# Shaping a small binder for a bacterial nitroreductase

The surface this binder covers is an exposed strand with flanking helices and loops on a bacterial oxygen-insensitive NAD(P)H nitroreductase. The 63-residue binder has a helix, then a loop leading into three strands.

Target sequence: MKKEALEVLKNRRSIRKFKPEQITAEELGVVLEAGTYAPTAGGQQQPIIVAVQNKEYVEELDKINGKIMNGNEETHPYYGAPTIILVLAPTDGIAPVEDGSLVAGNLLNAAYSAGLGGCWIHRTKEMLETPEGQALLKKWKLPANMMGVASIALGYADCEQPEAAERKKDYIRVV

Starting binder: DDDDDDEEAYERMMELYAEARRNGSMPIVIINNDDDDDDEEAFTLYLRRNGRLREYKFPFRKR

Co-folded model of the target and the binder:
Amino acid sequence: MKKEALEVLKNRRSIRKFKPEQITAEELGVVLEAGTYAPTAGGQQQPIIVAVQNKEYVEELDKINGKIMNGNEETHPYYGAPTIILVLAPTDGIAPVEDGSLVAGNLLNAAYSAGLGGCWIHRTKEMLETPEGQALLKKWKLPANMMGVASIALGYADCEQPEAAERKKDYIRVV
Amino acid sequence: DDDDDDEEAYERMMELYAEARRNGSMPIVIINNDDDDDDEEAFTLYLRRNGRLREYKFPFRKR
């Protein structure tokens, strides 16, 4: 018998247009908690999950990422989402990129399960290595030995759900 | 902007992060506006201790 979770894993799509209204604290809390249950190297749970909902900081992150993406501040990589989740992992961790990536995967599926839109946004490591990114981490009182692994645009979708691309024929081989 | 309360909040948070790392608790940090004051920032840290989620709020003002 299939589990309902398999439908979530297959049906989640990246959402690239968001309503400006902020999600509720209950909706955010459900998503964040699910992220903490991702498997991590040695079960050490070393990532830190940062949910940014302050409008000015969301706009600042969007600006920093956009400058890296296209060299200007007029690109909006976060698609107007009112929440950005950052996933950080310690630079001296066992498997920081793997840990943070699995956390982000859980966050994305949890967002979909909660009726929210989510999208992985690249350049999080690079964004947080900038002087501006470092200043934000310091202002937010985060530890100095953390690297950015992933960020997620999060909010209410303002678009129809995209259709999944056809699966590649040779994606699976049973040996 | 060199506030004694801000430095104390920083040091307290570093101690909590160190504890979380020793205990294998994945911290959650929420950066938002204060619930009762739209013009102020709120930093909320959540840690799991003894199976319970503990909330730590950091003040924006001296009093």
């Amino acid at each position: 018998m299939k589990k309902e979770a398999l439908e979530v894993l297959k049906n989640r799509r990246s959402i690239r247009k968001f309503k400006p209204e902020q999600i509720t604290a209950e909706e955010l809390g459900v998503v964040l908690e699910a992220g903490t249950y991702a498997p991590t190297a040695g079960g050490q749970q070393q990532p830190i999950i940062v949910a940014v909902q302050n409008k000015e900081y969301v706009e600042e992150l969007d600006k920093i990422n956009g400058k890296i993406m296209n060299g200007n501040e007029e690109t909006h990589p976060y698609y107007g989402a009112p929440t950005i989740i950052l996933v950080l992992a310690p630079t001296d961790g066992i498997a920081p990129v793997e840990d943070g990536s699995l956390v982000a995967g859980n966050l994305l599926n949890a967002a979909y399960s909660a009726g929210l839109g989510g999208c992985w946004i690249h350049r999080t490591k690079e964004m947080l290595e900038t002087p501006e990114g470092q200043a934000l981490l310091k202002k937010w009182k985060l530890p100095a030995n953390m690297m950015g692994v992933a960020s997620i645009a999060l909010g209410y979708a303002d678009c129809e759900q995209p259709e999944a691309a056809e699966r590649k024929k040779d994606y699976i081989r049973v040996v | 902007d060199d506030d004694d309360d801000d430095e104390e909040a920083y040091e307290r948070m570093m101690e909590l992060y160190a504890e979380a790392r020793r205990n294998g608790s994945m911290p959650i940090v929420i950066i938002n506006n204060d619930d009762d004051d739209d013009d102020e920032e709120a930093f909320t840290l959540y840690l799991r201790r003894n199976g319970r989620l503990r909330e730590y709020k950091f003040p924006f003002r001296k009093r």

All structures and binding effects here are model predictions, not experimental findings. Each variant is compared with the baseline, the best design so far, and its edits are kept only if it improves on that design. Residues belong to the binder unless marked as the target's.

## 1. Y10E + M26L

What comes of a helix glutamate and a loop leucine? Predicted binding is weaker. E10 still rests against target K141. L26 gains target I48 and a backbone hydrogen bond to target Q45, but loses target V103. Methionine's longer reach may matter, though either edit could be responsible.

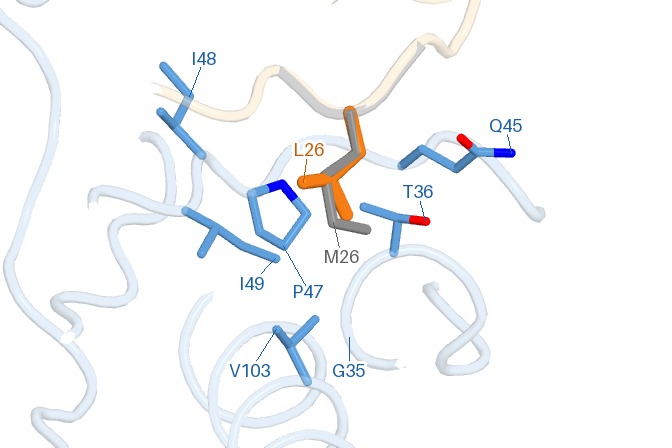
M26L near target T36, P47 and V103, with the old side chain gray, the new one orange and target residues blue. Throughout, dashed lines are the polar contacts of just the one model drawn; a bond that most other predictions lack is treated as absent in the text.

## 2. D1S + G24R + E55R

How does the binder respond to changes at its N-terminus, loop and third strand? By the model, it is more likely to bind, and this variant becomes the baseline. R24 keeps glycine's backbone hydrogen bond to target Q45 and adds a side chain against target Q44. The other positions make no steady contact, although all three edits make this acidic binder less negative.

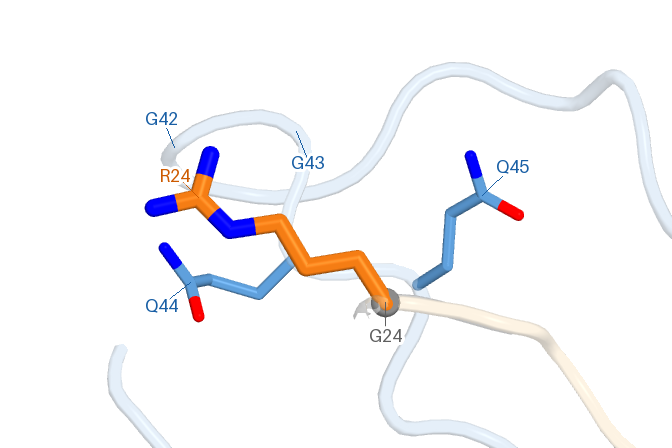
G24R beside target Q44 and Q45.

## 3. E40L + L47R

What if the second strand gains a leucine at one position and loses one at another? Predicted binding weakens. Neither original residue has a steady contact. L40 now meets target W140 and R47 grazes target Q45, while F43 loses target K141. Arginine may suit the binder's own fold less well than leucine.

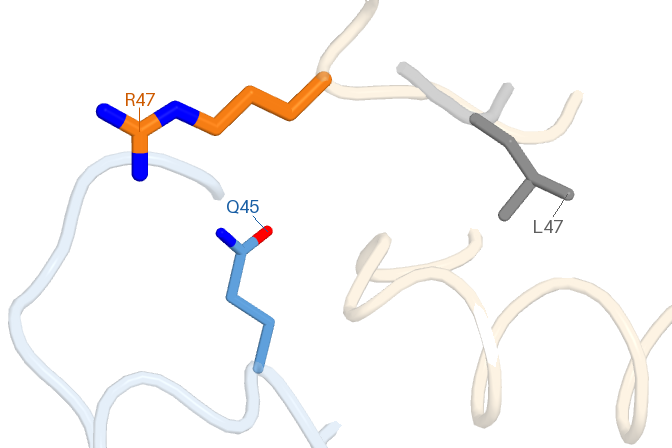
L47R near target Q45, with the old binder overlaid on the new pose.

## 4. Y10T + S25T + N32A + E40L

How do edits across the helix, loop and first two strands combine? Predicted binding is stronger, and all four enter the baseline. The edited positions keep much the same contacts, with T10 still against target K141. Elsewhere, F43 gains target K139 and F60 gains target K141, while D6 loses its salt bridge to that lysine. This aromatic packing may help, but no single edit can take credit.

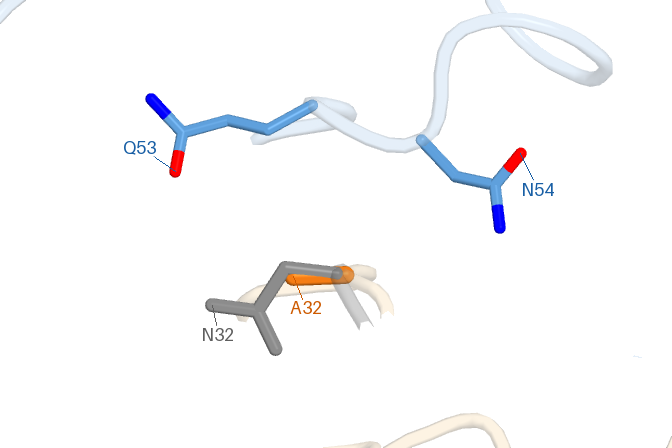
N32A beside target Q53 and N54.

## 5. M14W + F43M + K62R

What happens when the helix gains an aromatic ring, the second strand loses one, and the tail takes arginine? The model finds binding less likely. W14 trades packing on target K141 and P143 for a hydrogen bond to that lysine's backbone, and Y17 loses its own bond there. M43 loses target K139. R62's new salt bridge to target E56 apparently cannot compensate.

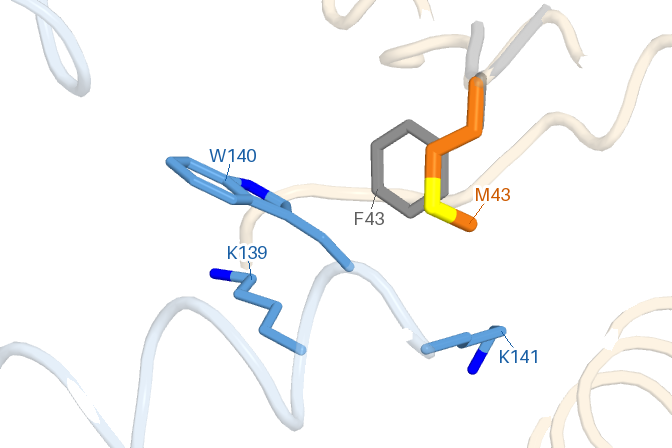
F43M beside target K139, W140 and K141.

## 6. T10Y + N33P

Where does restoring the helix tyrosine, with proline in the first strand, lead? To weaker predicted binding. Y10 touches target K141 as threonine does. P33 lies against target N54 but loses asparagine's hydrogen bond to it. Proline cannot donate hydrogen bonds and restricts the backbone, which plausibly hurts here.

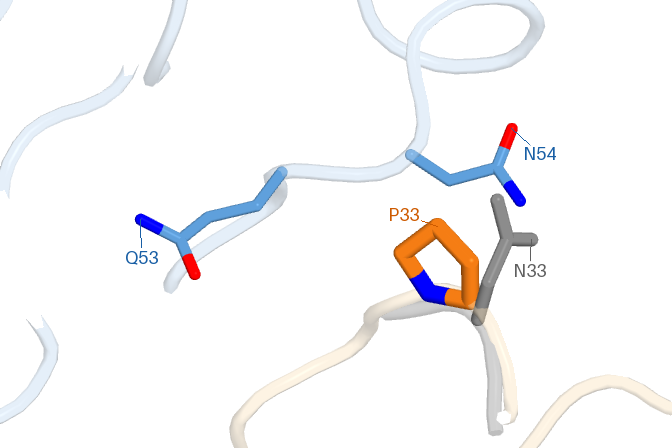
N33P beside target Q53 and N54.

## 7. Y17E + P27V + F43L

What follows from replacing rings in the helix, loop and second strand? Predicted binding is far weaker. Y17 packs against target I48, L142 and P143 and hydrogen-bonds to the target K141 backbone, whereas E17 only grazes the area. L43 keeps target W140 but loses the flanking lysines. V27 preserves proline's contacts, so suspicion falls on the lost aromatics, especially with a charge now facing a nonpolar patch.

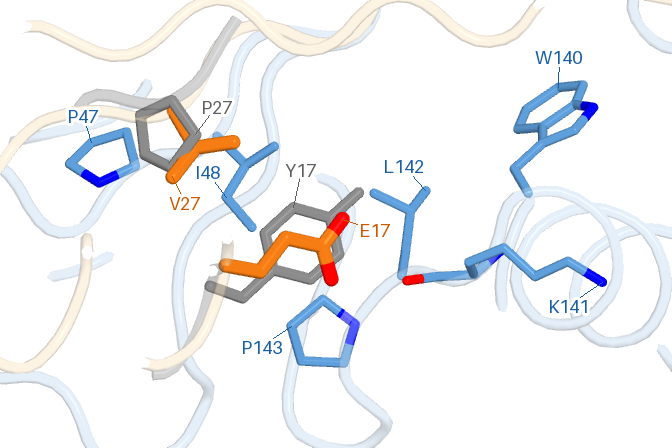
Y17E and P27V near target I48, L142 and P143.

## 8. R24L + P27K + R48V + F60H

How does a reworked loop fare alongside edits in the second and third strands? By the model, it is much less likely to bind. L24 loses the backbone hydrogen bond to target Q45, although K27 forms another with that residue. V48 cannot make arginine's salt bridge to target E33, and H60 shifts from target K141 to K139. Removing proline may also loosen the loop, as M26 loses target V103.

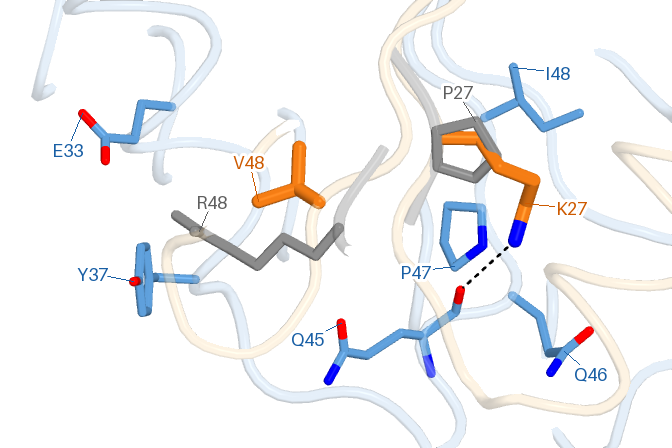
P27K and R48V near target E33, Q45 and I48.

## 9. T44F + L45R

What do two larger neighbors in the second strand do? Predicted binding drops sharply. Neither original residue steadily touches the target. F44 now packs against target L28, G29 and L32, but the binder shifts, and T10 and M14 lose their contacts around target K141. The new ring may pull the binder out of place, or R45 may disturb its core.

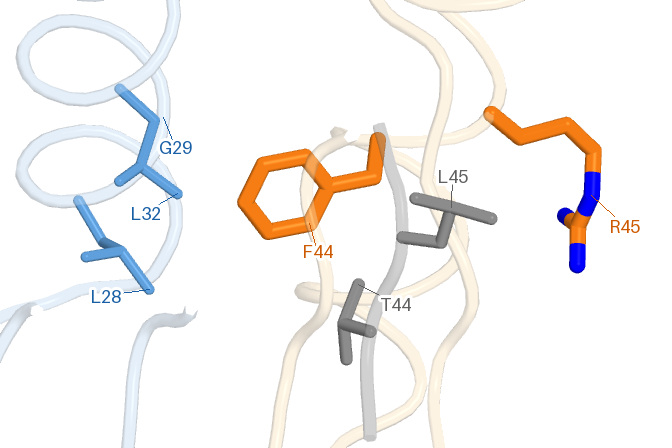
T44F and L45R with target L28, G29 and L32, the old binder overlaid on the new pose.

## 10. T10Y + M14Q

What about tyrosine and glutamine a helical turn apart? This variant is less likely to bind, by the model. Y10 keeps target K141. Like tryptophan earlier, Q14 gives up packing for a hydrogen bond to that lysine's backbone, and Y17's bond disappears. The two side chains may compete for one partner.

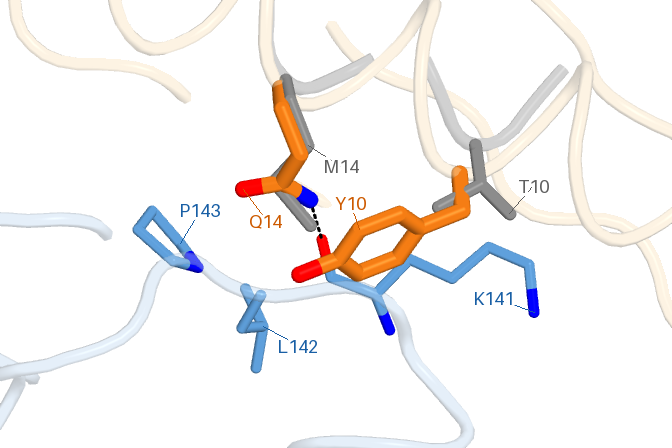
M14Q and T10Y beside target K141, L142 and P143.

## 11. R21Q + V29S

How do neutral polar residues serve in the helix and first strand? Predicted binding comes out weaker. Q21 loses arginine's salt bridge to target D92 and its packing on target P90. S29 retains the backbone bonds to target I49 and A51 and the contact with target V50. The lost charge pair is the visible cost, though a hydroxyl beside valine may also fit poorly.

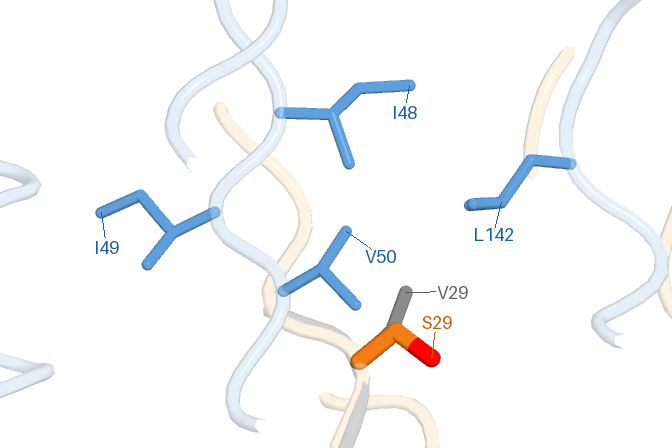
V29S beside target I49 and V50.

## 12. M13T + M26L + N33R + R48Y

What results from editing the helix, the loop and the first two strands together? The model predicts much weaker binding. Y48 replaces a salt bridge with hydrogen bonds and packing at target E33 and Y37, and T13 keeps target K141. However, L26 loses target I49 and V103, and R33 loses the hydrogen bond to target N54. Both echo earlier setbacks at these positions.

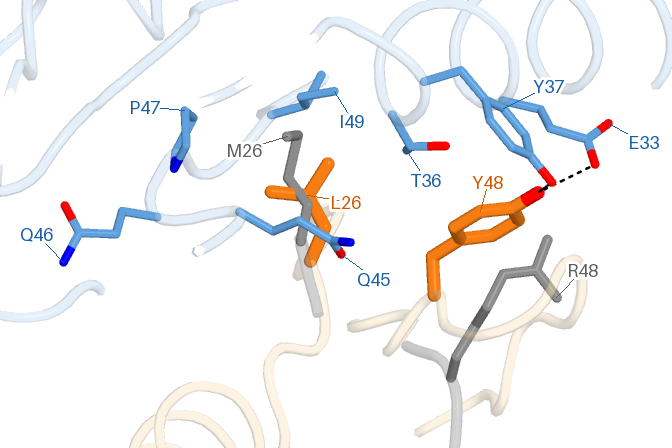
M26L and R48Y near target E33, T36, Y37 and P47.

## 13. Y17L + I31G + E41D + F43L

What if side chains shrink in the helix and first two strands? Binding is far less likely by the model, which cannot place the binder reliably. In the baseline, I31 packs against target Y57 and W140, E41 hydrogen-bonds to target Y57, and both aromatics lie near target K141. Smaller residues probably leave gaps, and glycine may destabilize the pairing strand, but the effects cannot be separated.

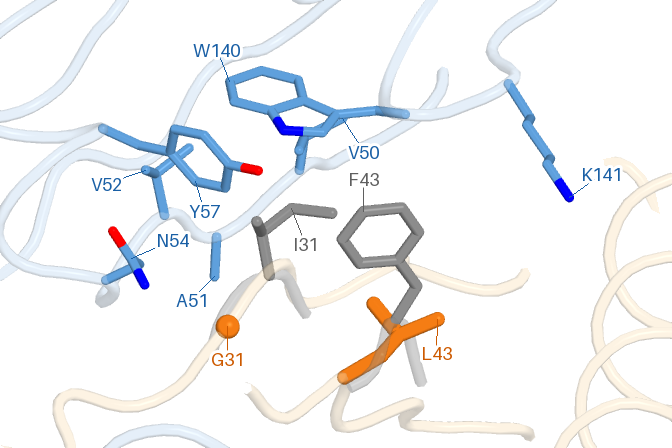
I31G and F43L near target Y57, W140 and K141.

## 14. L53M + P59K

How does the third strand take methionine and lysine? Predicted binding strengthens, making this the baseline. Neither position steadily touches the target before or after. M14 regains target L142, while R48 loses its salt bridge to target E33. These contacts do not readily explain the gain, though removing proline may let the strand form more regularly.

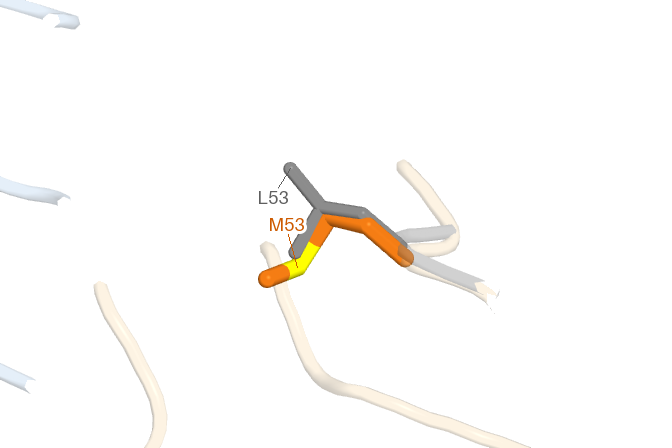
L53M, with no target residue close enough to draw.

## 15. M13L + M14Q + L47R

What do adjacent helix edits do alongside arginine in the second strand? Predicted binding is far weaker. L13 keeps target K141, and R47 makes no steady contact. Q14 again exchanges packing for the hydrogen bond to that lysine's backbone, at Y17's expense. M14Q and L47R each appeared in earlier setbacks, so their costs may add.

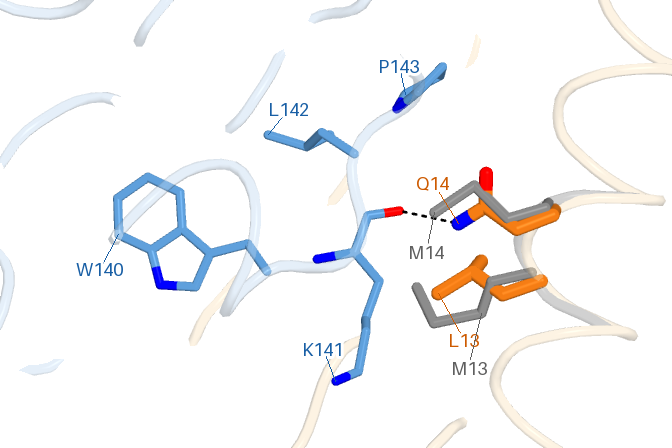
M14Q and M13L beside target K141, L142 and P143.

## 16. R24K + A32V + K62Q

How do modest changes in the loop, first strand and tail play out? The model rates binding as less likely. K24 keeps arginine's contacts with target Q44 and Q45, V32 only brushes the target, and Q62 loses a faint touch on target N54. M14 loses target L142, but such small differences offer no clear explanation.

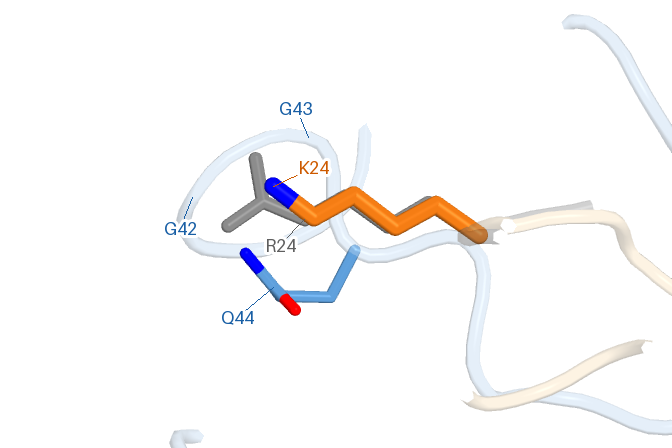
R24K beside target G42, G43 and Q44.

## 17. M14V + R24Y + V29A

What happens with smaller residues in the helix and first strand, plus a loop tyrosine? Predicted binding is about the same, so the baseline stays. V14 loses most of methionine's packing, and Y24 keeps target Q44 but loses the bond to target Q45. Y17's hydrogen bond also goes. These contacts thus look dispensable in this combination. A29 preserves the strand pairing, which relies on backbone atoms.

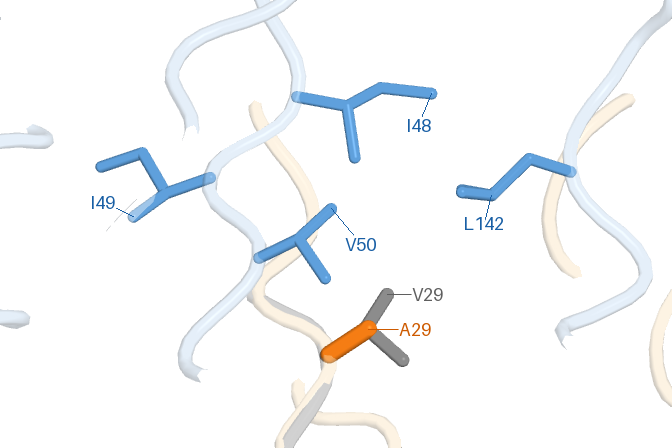
V29A beside target I49 and V50.

## What this target wants

The best design is variant 14, which carries D1S + Y10T + G24R + S25T + N32A + E40L + L53M + E55R + P59K. Its predicted binding is far stronger than the starting binder's, with a confidently modelled interface.

Final binder: SDDDDDEEATERMMELYAEARRNRTMPIVIIANDDDDDDLEAFTLYLRRNGRMRRYKFKFRKR

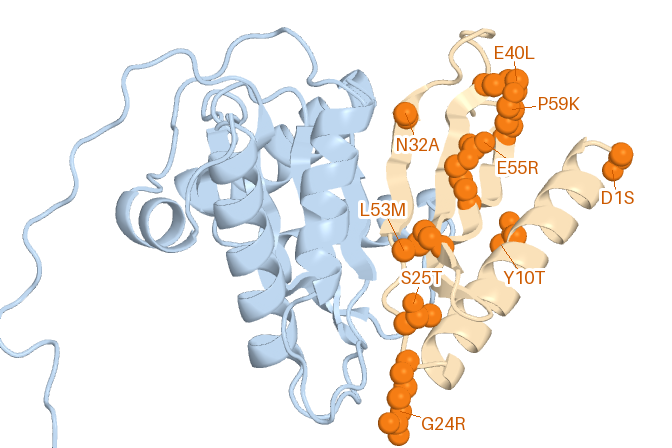
The final complex, with the target pale blue, the binder pale orange and side chains changed from the start as orange spheres.

The predictions favor a binder whose backbone at 27, 29 and 31 pairs with the target's exposed strand around I49 and A51. Nonpolar side chains line this pairing: M26 reaches target V103, I28 and I30 cover target L32, and I31 meets target Y57 and W140. Aromatics at 17, 43 and 60 cover the stretch from target K139 to P143. Polar partners complete the interface, with R21 facing target D92, N33 facing target N54, and E41 facing target Y57.

Since every variant combines edits, the cautions are inferences. The predictions disfavor shrinking those aromatics or I31, leucine at 26, glutamine or tryptophan at 14, and arginine at 45 or 47. A new contact is no guarantee of stronger predicted binding, especially when it comes with the loss of existing packing.